Substitutions in a minibinder against a MarR family regulator

The binder covers a largely helical surface of its target, a DNA-binding MarR family transcriptional regulator from Actinomycetes, where hydrophobic side chains lie among arginines and beside a glycine-rich loop.

Target sequence: MGDEPGEAEWLAAVERAIVTARRSMSRRALARLAERRPGPGRRARRDEGQGAVGDAAFAVLDAVEAAERAGTPASVSSLAAALDVDQPRASKLVAGAVEAGLVRRQADQADGRRAFLVRTRAGRTLTERVHRFRQSVFSAAMEDWTPRERAEFARLLTRFVDSLAELSADAPSDPGVTSRERRRPTPGPPDGSAGR

Starting sequence of the 86-residue binder: SKKKKLAEEAKEEIRALRKKSKDREEIVEALIFALFLAAFFINEDDEEELEEIEQEFIEFINNPDIDNEKIADKIIAKIFRLLDRV

The predicted pose of the binder on its target:
């Protein structure tokens, strides 16, 4: 009963579509292009974080914009997580975006020792142009769709992505695959407050 | 094709942004945008050429005394040749 042919077919179709879209639209596609030229000088430039200024700068801009939209401070460490790179690489990417005048450090008003990253006016303008370009690509891809189909796709895709994000948040209430890798099971009673 | 139409629209956006650029910071913005668009459209055969253009841009950023408009327009012309191959 759980193995209906129609459901298995559209699950496979969704899987293929997501994998294909990810490869065609992301910094992962850029990383794949970098691997096609495995020379020492090429890799050294990539490791220095300055070889692909356009894509690298927009990865930082997208991450800072997402943090601004979420109302959370952007830092080198939060960008490292968002970009899925280690902190030294995130620091180099941020330095490049700052040097290009797209991002700047802003002091935390409540704590002057802390700084977080914000987009400059130039960074916001450039982000808007990139958004407009990406949306023109989406519009072209959906050229033959009805307005109702486009609206429904946007709603369903957003719902799907939100559901995936919720699953990857590693919720402790449902012991899925990640429960075997959890470091904090429901503890037995701690005896001394020893911080275990 | 749809890709060719998008590439021509990208060139128009780059031209518009470059035309509005008055100082070095605005020219840098236009170049970064152009490089982003080129990276979106190129295929495997063009990757070496784009990397060379990116290196020229890095040298432009690192040498603020260089004639901004002449170098920027050369970089954009090279990007346009890549977009014309789409």
């Amino acid at each position: 009963m759980g193995d209906e042919p129609g459901e298995a077919e559209w699950l496979a179709a969704v899987e293929r579509a997501i994998v294909t879209a990810r490869r065609s639209m992301s910094r992962r596609a850029l990383a794949r292009l970098a691997e096609r030229r495995p020379g020492p000088g090429r890799r050294a430039r990539r490791d220095e974080g300055q070889g692909a200024v356009g894509d690298a700068a927009f990865a930082v801009l997208d991450a800072v914009e997402a943090a601004e939209r979420a109302g959370t401070p952007a830092s080198v460490s939060s960008l490292a997580a968002a970009l899925d790179v280690d902190q030294p690489r995130a620091s180099k990417l941020v330095a490049g975006a700052v040097e290009a005048g797209l991002v700047r450090r802003q002091a935390d008003q409540a704590d002057g020792r802390r700084a977080f990253l914000v987009r400059t006016r130039a960074g916001r303008t450039l982000t808007e142009r990139v958004h407009r370009f990406r949306q023109s690509v989406f519009s072209a891809a959906m050229e033959d769709w009805t307005p109702r189909e486009r609206a429904e796709f946007a709603r369903l895709l957003t719902r799907f992505v939100d559901s995936l994000a919720e699953l990857s948040a590693d919720a402790p209430s449902d012991p899925g695959v990640t429960s075997r890798e959890r470091r904090r099971p429901t503890p037995g009673p701690p005896d001394g407050s020893a911080g275990r | 094709s749809k890709k060719k139409k998008l590439a021509e629209e990208a060139k128009e956006e780059i031209r518009a942004l470059r035309k509005k650029s008055k100082d070095r910071e605005e020219i840098v913005e236009a170049l970064i945008f152009a490089l982003f668009l080129a990276a979106f459209f190129i295929n495997e055969d063009d990757e070496e050429e784009l990397e060379e253009i990116e290196q020229e841009f890095i040298e432009f950023i690192n040498n603020p005394d260089i004639d901004n408009e002449k170098i920027a327009d050369k970089i954009i012309a090279k990007i346009f040749r890549l977009l014309d191959r789409v």

All structures and binding outcomes here come from computation, and none has been measured. Substitutions are always in the binder, and each mutant is compared with the template, the best design up to that point.

1. Binder E44, in helix 3, has no steady contact with the target. What consequence does E44->N have for predicted binding? Essentially none, and the template stays. N44 also makes no lasting contact, which probably explains why removing the charge matters so little.

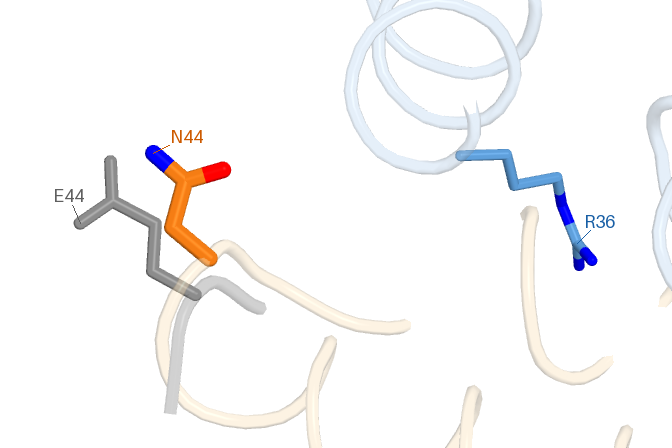
E44->N near target R36, with the old side chain in gray, the new one in orange and target residues in blue. Dashes in these pictures mark polar contacts in a single prediction; the text counts only contacts that most of the models share.

2. Binder F33, in helix 2, lies against target L126, R129 and V130, while binder E48 in helix 3 has no regular partner. Does the F33->L, E48->A mutant lose predicted affinity? Yes, and it is set aside. It cannot be placed reliably on the target. Leucine may cover this patch less fully than the aromatic ring, although the alanine could also contribute.

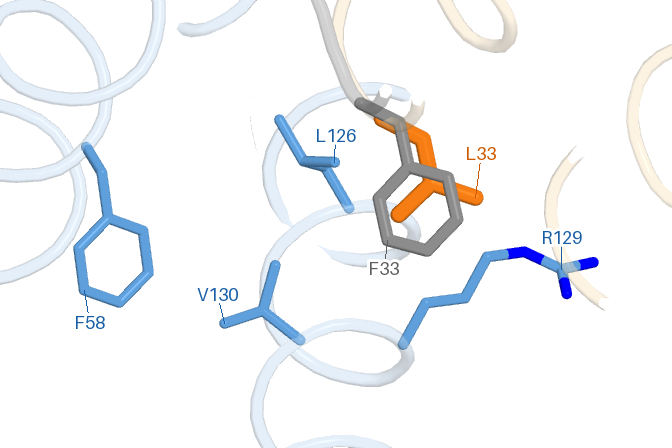
F33->L with target F58, L126, R129 and V130.

3. Binder L17, in helix 1, rests on target R129, and binder E47 in helix 3 makes no steady contact. True or false: the L17->E, E47->Y mutant is predicted to bind less tightly than the template. True, by a large margin, and it is dropped. No dependable pose emerges. Glutamate might seem a natural partner for arginine, but leucine may serve better by covering its nonpolar stem. The tyrosine's share of the loss is unknown.

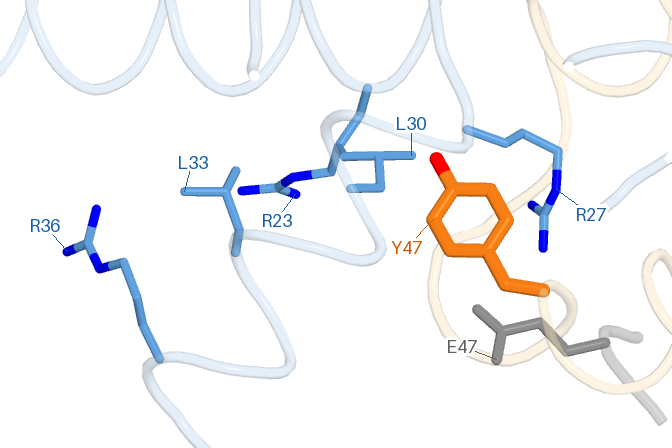
E47->Y with target R23, R27, L30, L33 and R36.

4. Binder F57, in helix 3, touches V53 in the target's loop, while binder E47 has no fixed partner. How do E47->Q and F57->R together affect modelled binding? It becomes weaker, so neither is kept. The binder's position is uncertain. The pair makes the binder more positive, which may be unwelcome near an arginine-rich surface.

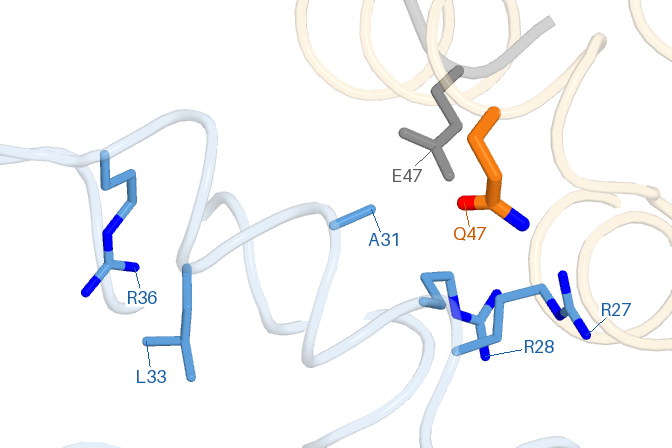
E47->Q with target R27, R28, A31, L33 and R36.

5. Binder E54, in helix 3, only grazes target G51 and A52. Does the E54->D mutant lose computed affinity? No, affinity is about preserved, and the template is unchanged. D54 settles against target V53, as does binder L35. Aspartate is shorter but keeps the negative charge, which may be why it is tolerated.

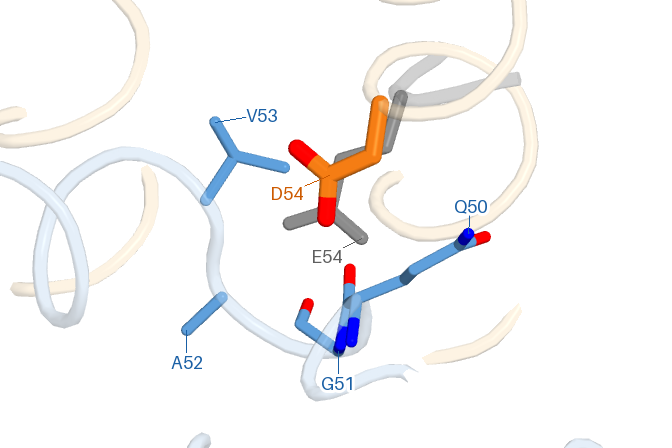
E54->D with target Q50, G51, A52 and V53.

6. In helix 2, binder F36 sits against target F58, V130 and F133, and binder F41 also meets F133. True or false: the F36->Y, F41->Y mutant is expected to bind less tightly than the template. False; binding is roughly equal, and the pair is not adopted. Both rings keep their partners, and Y36 adds a hydrogen bond to target R134. Binder L6, however, slips off target S136 and V137, so gains and losses may cancel.

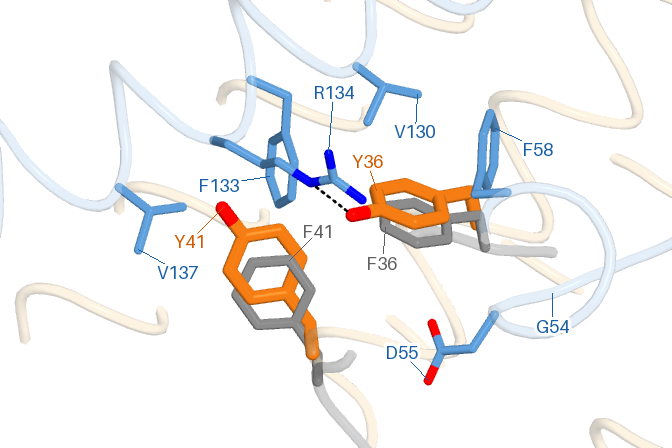
F36->Y and F41->Y with target F58, V130, F133, R134 and V137.

7. Binder K2, in helix 1, hydrogen bonds to the backbone of target A140, and binder E29 in helix 2 leans on target L126. What do K2->L and E29->Y do to predicted binding? It weakens, and both are discarded. The model finds no convincing arrangement. Leucine's side chain cannot donate a hydrogen bond and tyrosine may crowd its neighbors, so either could be responsible.

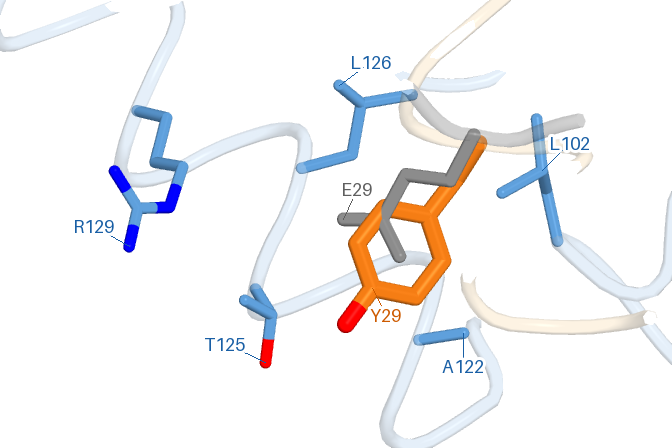
E29->Y with target L102, A122, T125, L126 and R129.

8. Binder E54 has only glancing contact with target G51 and A52. Does the E54->M mutant lose modelled affinity? Yes, and the template stays. The complex has no trustworthy pose. Since aspartate is tolerated here and methionine is not, negative charge or polarity seems to matter, though the starting contacts do not show why.

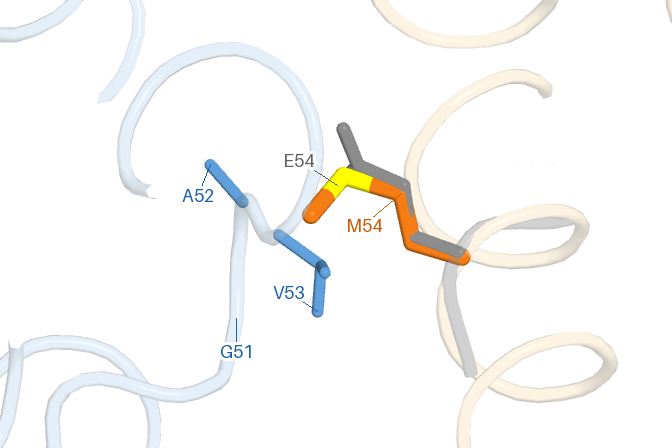
E54->M laid over the template's pose, with target G51, A52 and V53.

9. In helix 3, binder F57 contacts target V53, and binder I58 contacts target Q50 and V53. True or false: the F57->L, I58->Q mutant is predicted to bind less tightly than the template. False; it binds far more tightly in the model and becomes the template. L57 has no steady contact, and Q58 just brushes the loop and target E99. Elsewhere, binder L35 reaches target V53 and G54, and binder E25 forms a salt bridge with target R121. Less hydrophobic bulk beside the loop may let the binder seat better, but neither substitution can be credited alone.

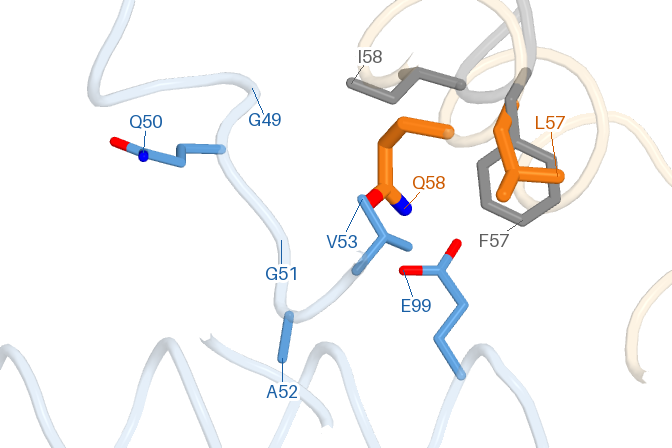
F57->L and I58->Q with target G49, Q50, G51, A52, V53 and E99.

10. Binder F33 covers target L126, R129 and V130, and binder F41 meets target F133. What consequence do F33->I and F41->W have for computed binding? It becomes much weaker, and the mutant is dropped. No reliable placement is found. Isoleucine may underfill the space left by phenylalanine, or tryptophan may be too large for its site.

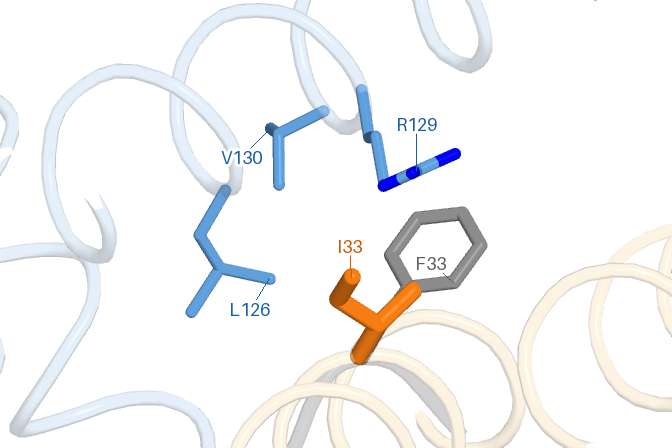
F33->I laid over the template's pose, with target L126, R129 and V130.

11. Binder I42, in a loop, hydrogen bonds through its backbone to target R27, and binder I61 in helix 3 rests on target E99 and A100. Does the I42->L, I61->L mutant lose predicted affinity? Yes, a great deal, so both isoleucines stay. L42 merely skims target R28, and L61 skims target V53 and E99. The bridge from binder E25 to target R121 disappears, though binder E47 gains one to target R32. Leucine matches isoleucine in size but branches differently, suggesting that shape matters at one or both sites.

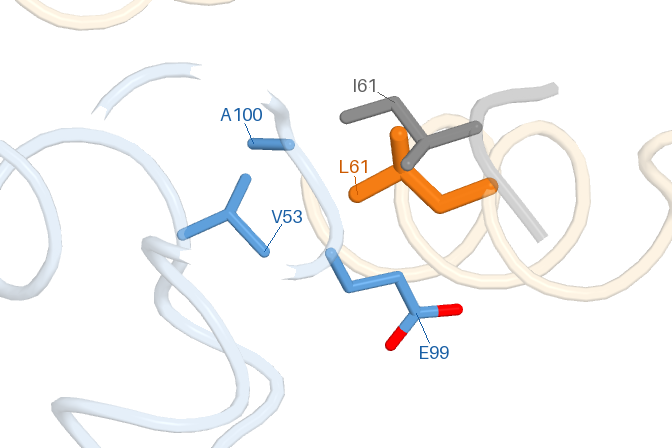
I61->L with target V53, E99 and A100.

12. Binder E54 now forms salt bridges with target R28 and R32 and touches V53, while binder F33 lies on target L126, R129 and V130. True or false: the F33->R, E54->N mutant is expected to bind less tightly than the template. True, far less tightly, and it is not kept. Its pose is unresolved. Both substitutions plausibly hurt: arginine puts positive charge on a hydrophobic patch beside target R129, and asparagine cannot form salt bridges.

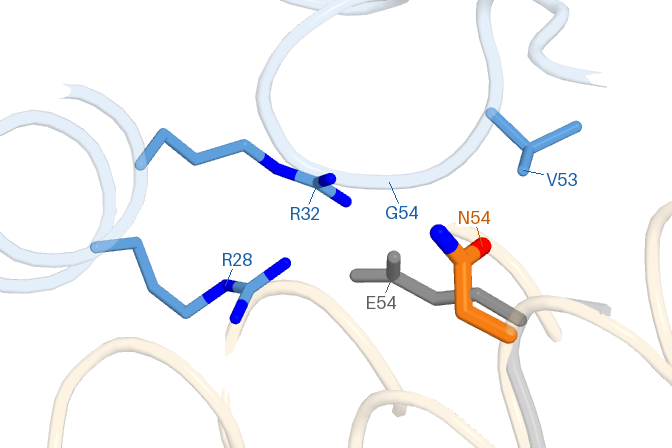
E54->N laid over the template's pose, with target R28, R32, V53 and G54.

13. Binder F36 nestles against target F58, V130 and F133. What does F36->Y alone do to modelled binding? It becomes stronger, and this mutant is the new template. The ring keeps its contacts while Y36 hydrogen bonds to target R134, a likely source of the gain. Binder I42 also meets target R28, and binder E47 pairs with target R32. The lack of a gain in mutant 6 could reflect either F41->Y or the earlier template.

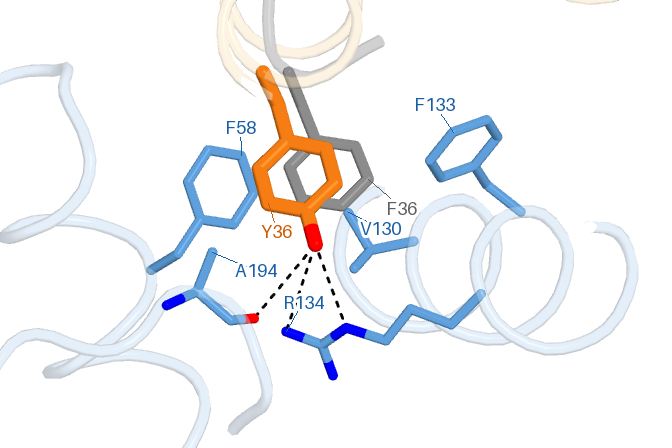
F36->Y with target F58, V130, F133 and R134.

14. Binder L50, in helix 3, has no persistent contact with the target. Does the L50->F mutant lose computed affinity? Yes, heavily, and leucine is retained. F50 lands on target R27 and the whole binder shifts. Some new contacts form, but binder Y36 leaves target F133, and binder I42 and E47 leave target R28. The larger ring apparently finds a partner at the expense of the existing fit.

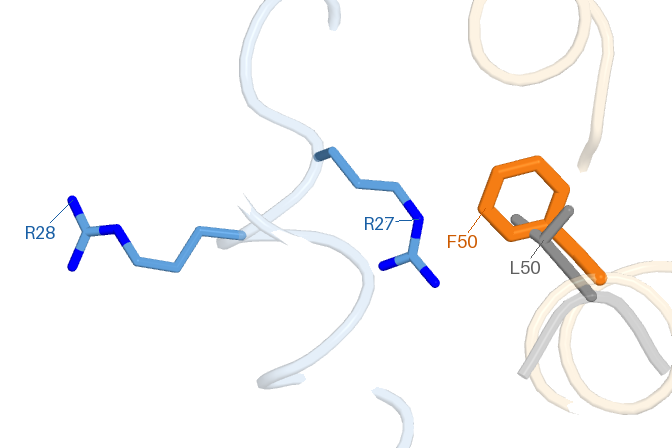
L50->F with target R27 and R28.

15. Binder E13, in helix 1, forms a salt bridge with target R129. Binder Y36 touches target F58, V130 and F133 and hydrogen bonds to R134. True or false: the E13->M, Y36->I mutant is predicted to bind less tightly than the template. True, and the template stands. M13 moves onto target F133, while I36 contacts target G54, F58, L126 and V130. The links to R129 and R134 are gone, as are binder E47's bridges to target R28 and R32. The new nonpolar contacts probably fail to repay these losses.

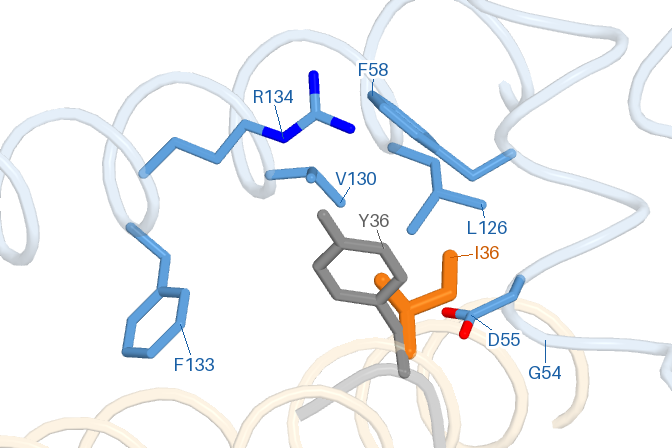
Y36->I with target G54, F58, L126, V130, F133 and R134.

16. In helix 2, binder L37 rests on target F133, and binder A39 lightly brushes target R28. What consequence do L37->P and A39->G have for predicted binding? It becomes stronger, and both enter the template. P37 and G39 keep the same partners. Binder L35 gains contact with target F58, Y36 with target R134, and I61 with target V53, while binder E47 loses its bridge to target R32. Proline and glycine usually destabilize helices, so a small adjustment of helix 2 may bring neighbors closer, but the contacts leave the cause unsettled.

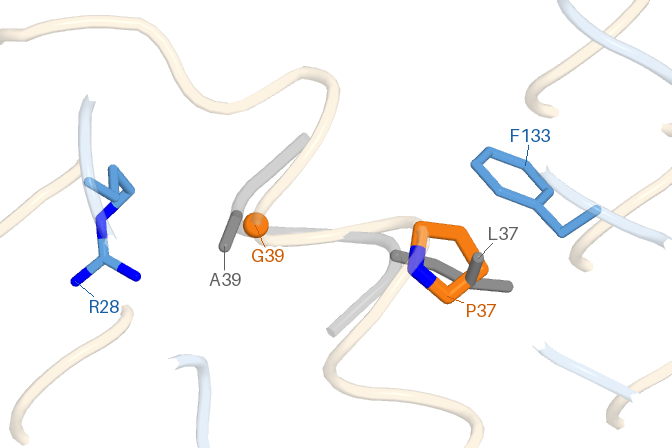
L37->P and A39->G with target R28 and F133.

17. In helix 3, binder I61 contacts target V53, E99 and A100, and binder N62 only just reaches E99. Does the I61->V, N62->R mutant lose modelled affinity? No, it is about preserved, and the template is unchanged. The shorter V61 gives up target V53, while R62 forms a salt bridge with target E99. One effect may offset the other.

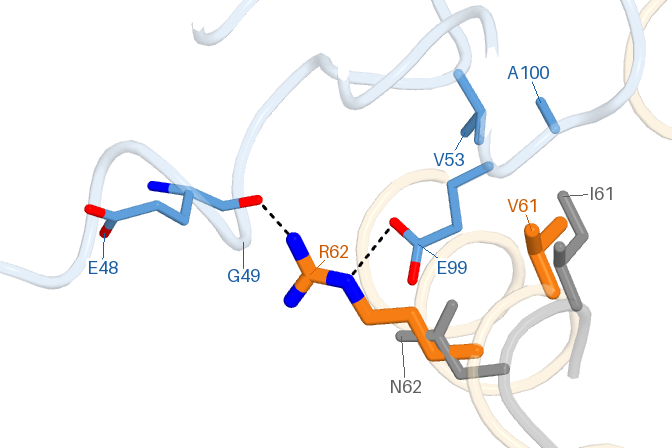
I61->V and N62->R with target V53, E99 and A100.

18. Binder I32, in helix 2, lies against target F58, L102 and L126. True or false: the I32->F mutant is expected to bind less tightly than the template. False; binding is roughly equal, and isoleucine stays. F32 keeps target L102 and L126 and trades F58 for V53, G54, A57 and A100. Binder L35 loses target V53 and F58, and binder I61 loses V53, so the ring seems largely to take over its neighbors' work.

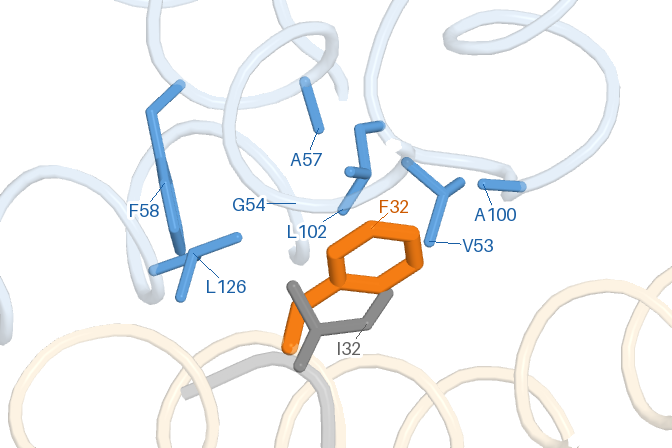
I32->F with target V53, G54, A57, F58, A100, L102 and L126.

The best design overall is mutant 16, which carries F36->Y, L37->P, A39->G, F57->L and I58->Q. Its interface is modelled with confidence, and it is predicted to bind far more tightly than the starting design.

Final sequence: SKKKKLAEEAKEEIRALRKKSKDREEIVEALIFALYPAGFFINEDDEEELEEIEQELQEFINNPDIDNEKIADKIIAKIFRLLDRV

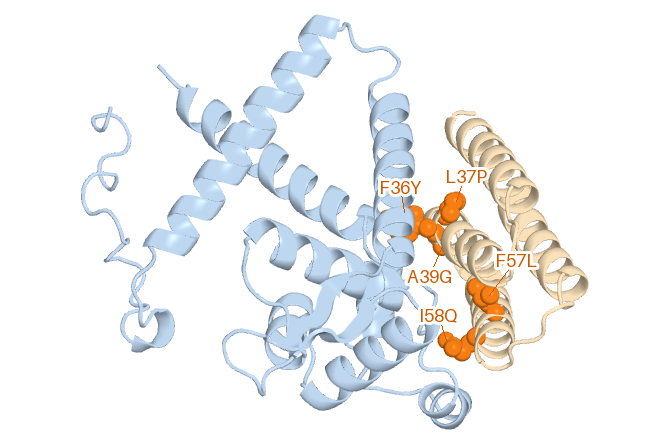
The final complex, with the target in pale blue, the binder in pale orange and side chains that differ from the start as orange spheres.

The predictions favor a hydrophobic face on binder helix 2, with I32, F33, L35, Y36, P37, F40 and F41 spread over target F58, L126, V130, F133 and their neighbors. Position 36 does best with tyrosine, which both packs and hydrogen bonds to target R134. Position 32 accepts isoleucine or phenylalanine. Phenylalanine is the safest choice at 33, although every replacement there comes with a second substitution.

Around this core, the predictions favor acidic side chains facing the target's arginines: binder E13 at R129, E51 at R32, and E54 at R28 and R32. Binder K2, L6 and L17 hold helix 1 against the target. Beside the target's loop, leucine at binder 57 with glutamine at 58 is preferred, and proline at 37 with glycine at 39 likewise helps as a pair.

The predictions argue against a bulky ring at binder 50, losing the acid at 54, and changing both I42 and I61 to leucine. A new contact is worth little on this surface if it displaces those already in place.